# Designing a nanobody against a GreA/GreB C-terminal domain-containing protein

The target is a bacterial transcription elongation factor GreA/GreB C-terminal domain-containing protein.

Target sequence: MDKRKVVERIQEYLAAELKAASTSSSPDAEQAAAELSRLQLMYRFLPIRELGAEDVVCPAALVELQFGAARAFYFIAPQGGGLITEVDGHPVQVLTPRSPIGEALMGRRVGDRVQVQTRGGVREYMVLSIR

Starting nanobody, numbered sequentially like the target: EVQLVESGGGLVQPGGSLRLSCAASGVTLSSTNMGWFRQAPGKGREFVATHQGGYVSDRTNYADSVKGRFTISRDNAGNSVYLQMNSLRAEDTAVYYCLFVDGDFFDDSDEPSYWGQGTQVTVSS

The predicted pose of the binder on its target:
Amino acid sequence: MDKRKVVERIQEYLAAELKAASTSSSPDAEQAAAELSRLQLMYRFLPIRELGAEDVVCPAALVELQFGAARAFYFIAPQGGGLITEVDGHPVQVLTPRSPIGEALMGRRVGDRVQVQTRGGVREYMVLSIR
Amino acid sequence: EVQLVESGGGLVQPGGSLRLSCAASGVTLSSTNMGWFRQAPGKGREFVATHQGGYVSDRTNYADSVKGRFTISRDNAGNSVYLQMNSLRAEDTAVYYCLFVDGDFFDDSDEPSYWGQGTQVTVSS
């Protein structure tokens, strides 16, 4: 999975939201457009570095986790959590370092077990890859 | 406690249709980030579809293998998601899991996704 495609998906989402905001007369749409424009600019200049097995989870990392029998991909973005997108048939959830999962993942290595407190209880993840 | 309950699975012939439902309980979600995964025997879980809440409008995404045949939608009341599956093929045979993600794009309060227990879909002649 190429993490540059994740950034492309985020940019596509932001562009679509900006277009929708520009055709709305709502005051909320005008404020949203300003925030969306700021994020679009941030993602245009986001430094992307290739990571591997010897690296730690950091901003702009694409992390694969195991949770029970399931696997999930998380992209650690400076801003813009909560987005779910798809790259190469795989879902990718966008998180920030400041989210509960993001805080637990920052600085972890491949093979680490990570516990995250959720409203459904404590979840345990294992870091499978960092890209 | 957050619980997701899938329903609507079953046995269907190739070319047939099914509609899956997933309802969240135990939390009121302000976000509509919802989706479906599936897992075929002997394979890993595979993304099927998402319904992503937008600032101004909602977005849907589909796996290439289901585009044009499957449609994700949600209840206007906000806590349920549906998957309409048309033109079913043997390759669609899998356990289908629904997914909820609580959070929004501009907020640092995101939690890990919540998963249902799954509903079996079998496409066989």

All structures and binding outcomes here are computed predictions, not measurements.

Design 1. V101L and D110M, both in CDR3, leave predicted affinity about the same. Leucine keeps valine's contacts with target I84 and Q93 and also reaches G82. Methionine touches G82 but gives up aspartate's hydrogen bond to that backbone and its contacts with target G81 and L95. Gains and losses may cancel. The starting design remains the reference.

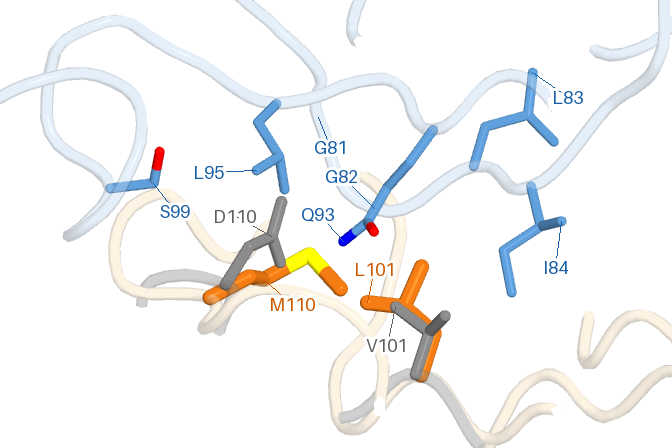
D110M and V101L near target G82, I84 and Q93, with old side chains gray, new ones orange and target residues blue. Throughout, dashed lines are the polar contacts of just the one model drawn; only those that persist from model to model count as bonds in the text.

Design 2. With G53A in CDR2 and P112Y in CDR3, predicted affinity is higher. The backbone at binder position 53 now hydrogen-bonds to target Y13, which it only grazed before. Proline lay against target I101 and T118, whereas the broader tyrosine ring covers P100, T118 and R119. Either change could explain the gain, and both enter the reference.

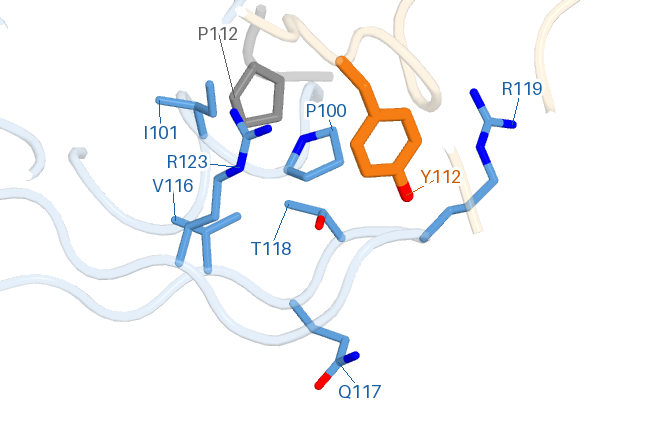
P112Y beside target P100, I101, T118 and R119.

Design 3. The pair Q52N (CDR2) and E111Q (CDR3) is computed to be favorable. The shorter asparagine keeps the hydrogen bond to the target's I84 backbone and rests against L83. Glutamate bonded to the backbone of target G82, while glutamine bonds to those of G81 and T96. An amide can donate hydrogen bonds as well as accept them, which may suit these loops. This design becomes the reference.

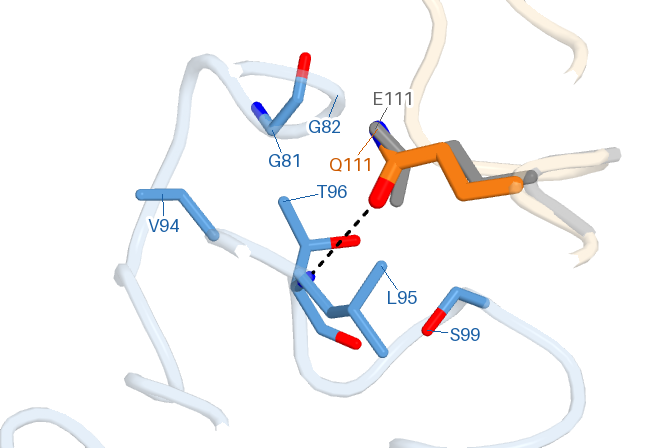
E111Q among target G81, G82, T96 and S99.

Design 4. S109G and S113A, in CDR3, give lower predicted affinity. Binder position 109 hardly meets the target with either residue, but alanine at 113 lacks the hydroxyl that bonded to target Q93. That loss may contribute, as may the flexibility glycine adds to the loop. Neither edit is kept.

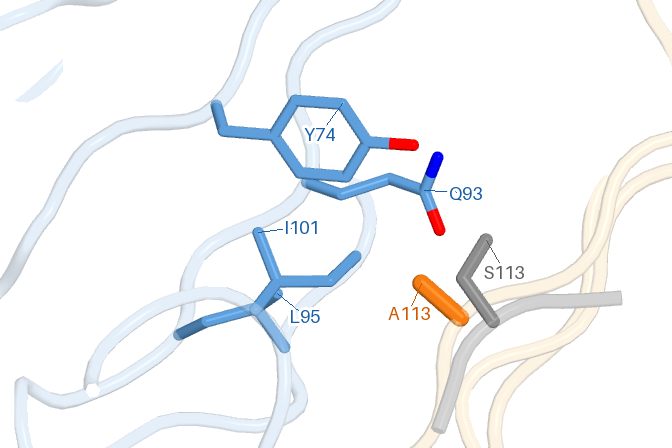
S113A near target Y74, Q93, L95 and I101.

Design 5. Predicted affinity is lower with T50L in CDR2 plus L99V and F105W in CDR3. Leucine 50 adds target T85 to its I84 contact, and tryptophan extends phenylalanine's contacts to target I10, G81 and L83. However, valine 99 no longer reaches target Q93, and binder N33 and F37 lose touch with I84. Poorer packing around that strand may outweigh the additions. The reference stands.

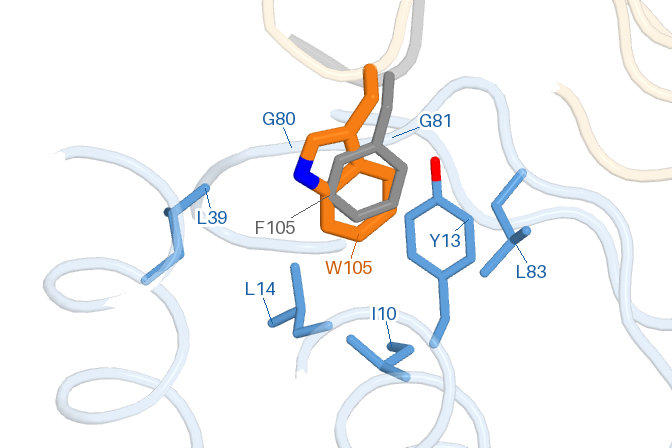
F105W with target I10, Y13, L14, L39 and L83.

Design 6. Together, the CDR3 edits F105L, F106I and Y112F are computed to be unfavorable. Leucine 105 loses target L14, and isoleucine 106 loses L36 and L39, retaining only E35. Phenylalanine 112 touches the same residues as tyrosine did. The likeliest inference is that smaller aliphatic groups at 105 and 106 cover the hydrophobic helix surface less well. All are discarded.

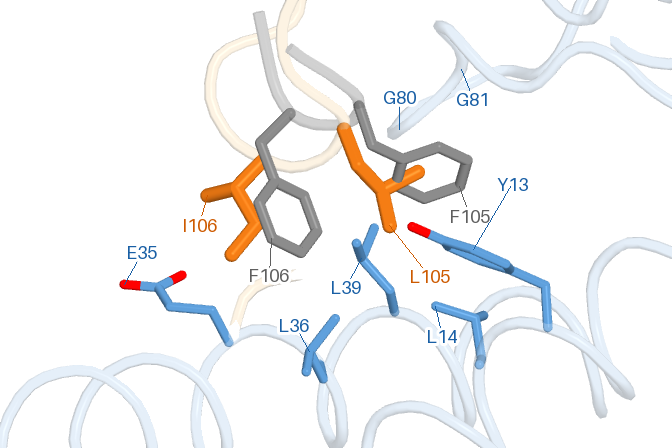
F105L and F106I facing target Y13, L14, E35, L36 and L39.

Design 7. Combining Y55R in CDR2 with S113G in CDR3 leaves predicted affinity essentially unchanged. Arginine preserves tyrosine's backbone hydrogen bond to target E17 and its contact with A32, and adds a salt bridge to E35. Glycine forfeits the hydrogen bond to target Q93, possibly offsetting this. Design 3 is still the reference.

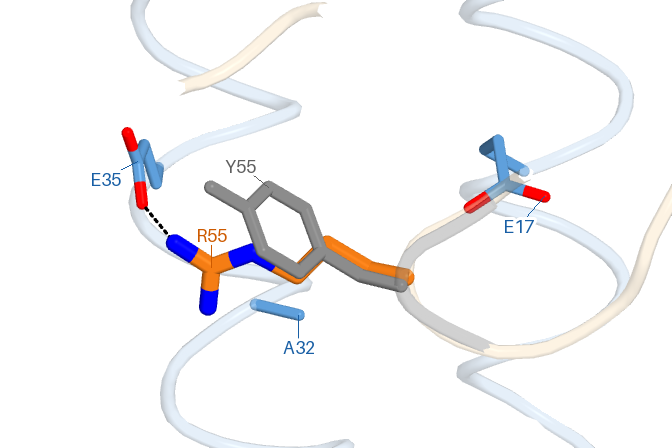
Y55R near target E17, A32 and E35.

Design 8. N52V in CDR2, with S109I and S113N in CDR3, makes predicted affinity far lower. In the reference, binder N52 bonds to the target's I84 backbone and S113 to Q93. Valine's side chain cannot hydrogen-bond, but the new complex is too uncertain to reveal which edit is responsible. None is retained.

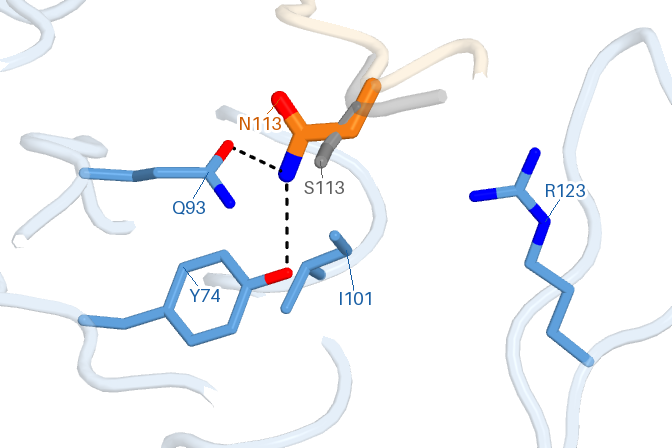
S113N with target Y74, Q93, I101 and R123.

Design 9. Y55R in CDR2, now joined by D102E and S109E in CDR3, yields higher predicted affinity. Arginine again bridges to target E35, this time with binder S113 intact. Glutamate 102 maintains aspartate's salt bridge to target R119, and glutamate 109 only brushes R98. Better charge matching is a plausible cause, though no edit is tested alone. All three pass into the new reference.

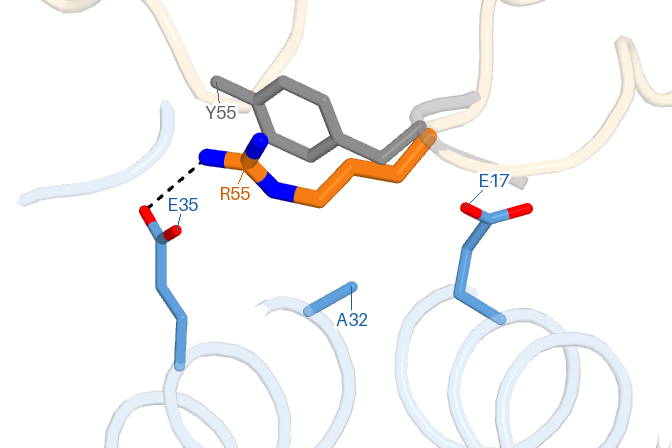
Y55R alongside target E17, A32 and E35.

Design 10. T50H in CDR2, with L99A and D107A in CDR3, is computed to be strongly unfavorable. Histidine keeps threonine's contact with target I84 and adds a hydrogen bond to its backbone. Alanine 99, though, scarcely reaches I84 or Q93, and binder F105 loses its backbone bond to target G81. Position 107 has no stable contact either way. As in design 5, shortening L99 may loosen the packing. The reference is unchanged.

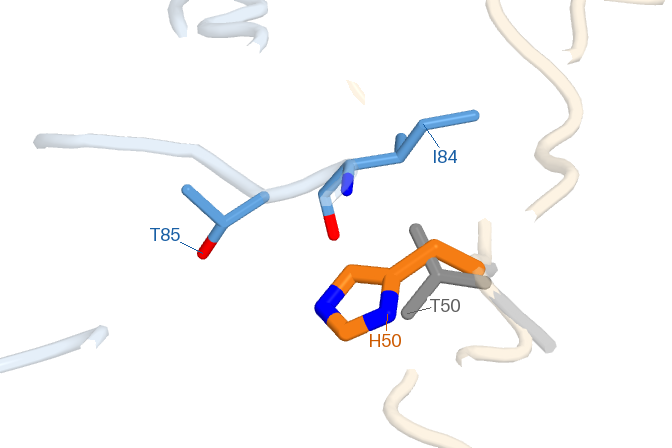
T50H next to target I84 and T85.

Design 11. Predicted affinity is lower for T28R (CDR1), S57Q (CDR2) and S113P (CDR3). Binder position 28 stays clear of the target, and glutamine 57 gains contact with target A20. Proline trades serine's hydrogen bond to target Q93 for packing against Q93 and I101 and a backbone bond to R123. These contacts do not readily explain the decline. The edits are dropped.

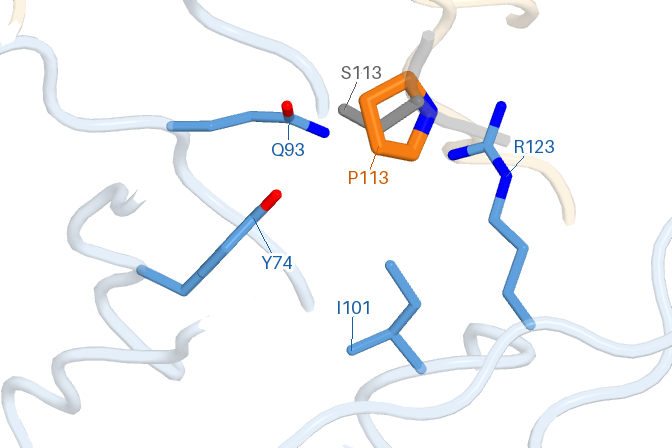
S113P among target Y74, Q93, I101 and R123.

Design 12. M34V in CDR1 and F106D in CDR3 give much lower predicted affinity. Binder position 34 is marginal to target I84 before and after. Aspartate removes the ring that lay against target L36 and L39 and puts a negative charge near E35. Neighboring binder F105 also loses target Y13, L14 and its bond to G81. Lost hydrophobic packing and charge repulsion probably both matter. The reference holds.

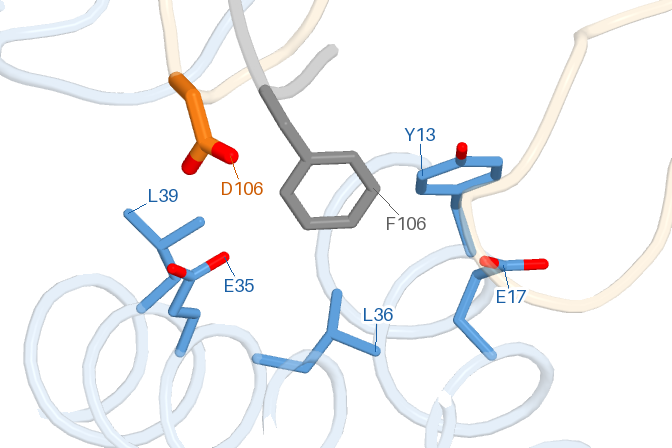
F106D near target E35, L36 and L39.

Design 13. The combination of L29V in CDR1 with E102D and F106E in CDR3 is computed to be highly unfavorable. Binder position 29 makes no lasting contact, and aspartate 102 still pairs with target R119. Glutamate 106 loses target L36 and only skims L39, again suggesting that an acid is a poor substitute for the ring. Nothing is carried forward.

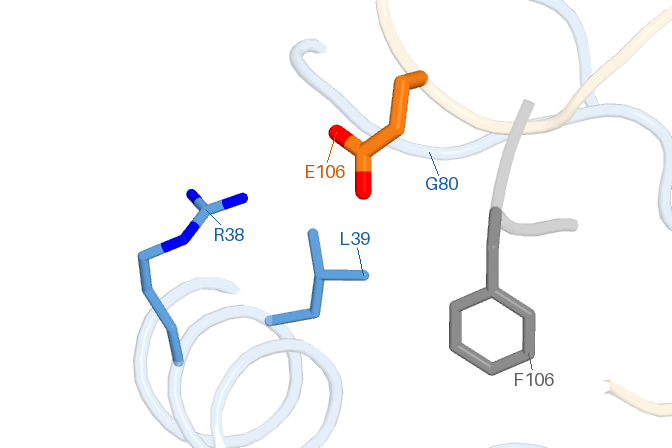
F106E with target R38, L39 and G80, the old binder overlaid on the new pose.

Design 14. Pairing L29V in CDR1 with F106D in CDR3 leaves predicted affinity far lower. Position 29 again stays off the target. Aspartate gives up phenylalanine's contacts with target L36 and L39 and sits near E35, which loses its salt bridge to binder R55. An acid at 106 is common to designs 12 to 14, making it the likely cause. The reference stays.

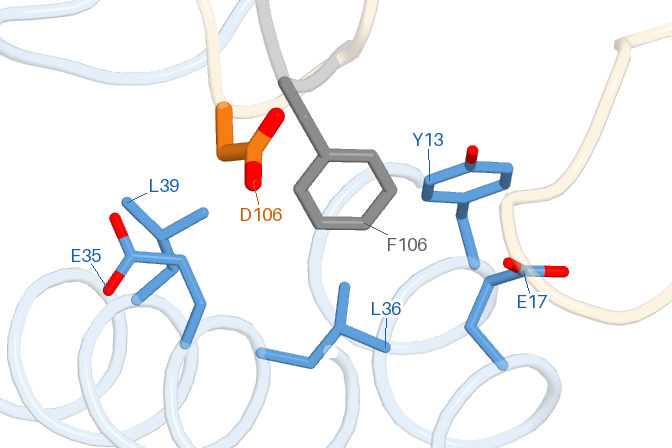
F106D beside target E35, L36 and L39.

Design 15. With G35H in CDR1 and R59K in CDR2, predicted affinity is much lower. In the reference, binder G35 lies just off target I84, and R59 touches target A16 and bonds to its backbone. Histidine might crowd the interface, or lysine might fail to reproduce that bond, but no reliable pose is available to decide. Neither edit is adopted.

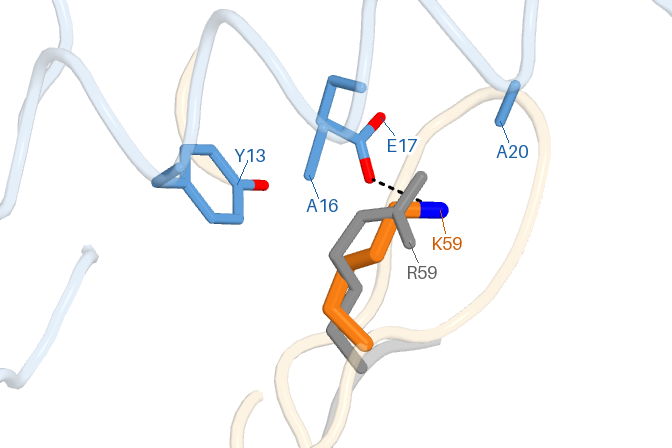
R59K with target Y13, A16, E17 and A20.

The best overall is design 9, which carries Q52N, G53A, Y55R, D102E, S109E, E111Q and P112Y. Its interface is modelled with confidence, and its predicted affinity is far higher than at the start.

Final sequence: EVQLVESGGGLVQPGGSLRLSCAASGVTLSSTNMGWFRQAPGKGREFVATHNAGRVSDRTNYADSVKGRFTISRDNAGNSVYLQMNSLRAEDTAVYYCLFVEGDFFDDEDQYSYWGQGTQVTVSS

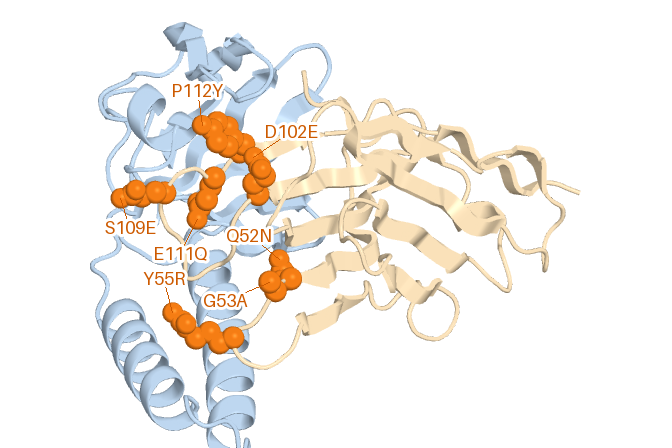
The final complex, with the target pale blue, the binder pale orange and side chains that differ from the start as orange spheres.

The predictions favor phenylalanines at binder positions 105 and 106, covering the helical surface formed by target Y13, L14, L36 and L39. They also favor leucine at 99 against target I84 and Q93, and a broad ring such as Y112 over target P100, T118 and R119.

Around this packing, the favored designs place amides at binder 52 and 111 to bond with the target backbone, and retain R59 beside target A16 and S113 beside Q93. Their charges complement the target's, with R55 facing E35 and an acid at 102 facing R119.

Because edits were made in groups, these preferences are inferences. The clearest thing to avoid is an acid at binder 106. The predictions also argue against shrinking L99 or replacing the rings at 105 and 106 with aliphatic side chains.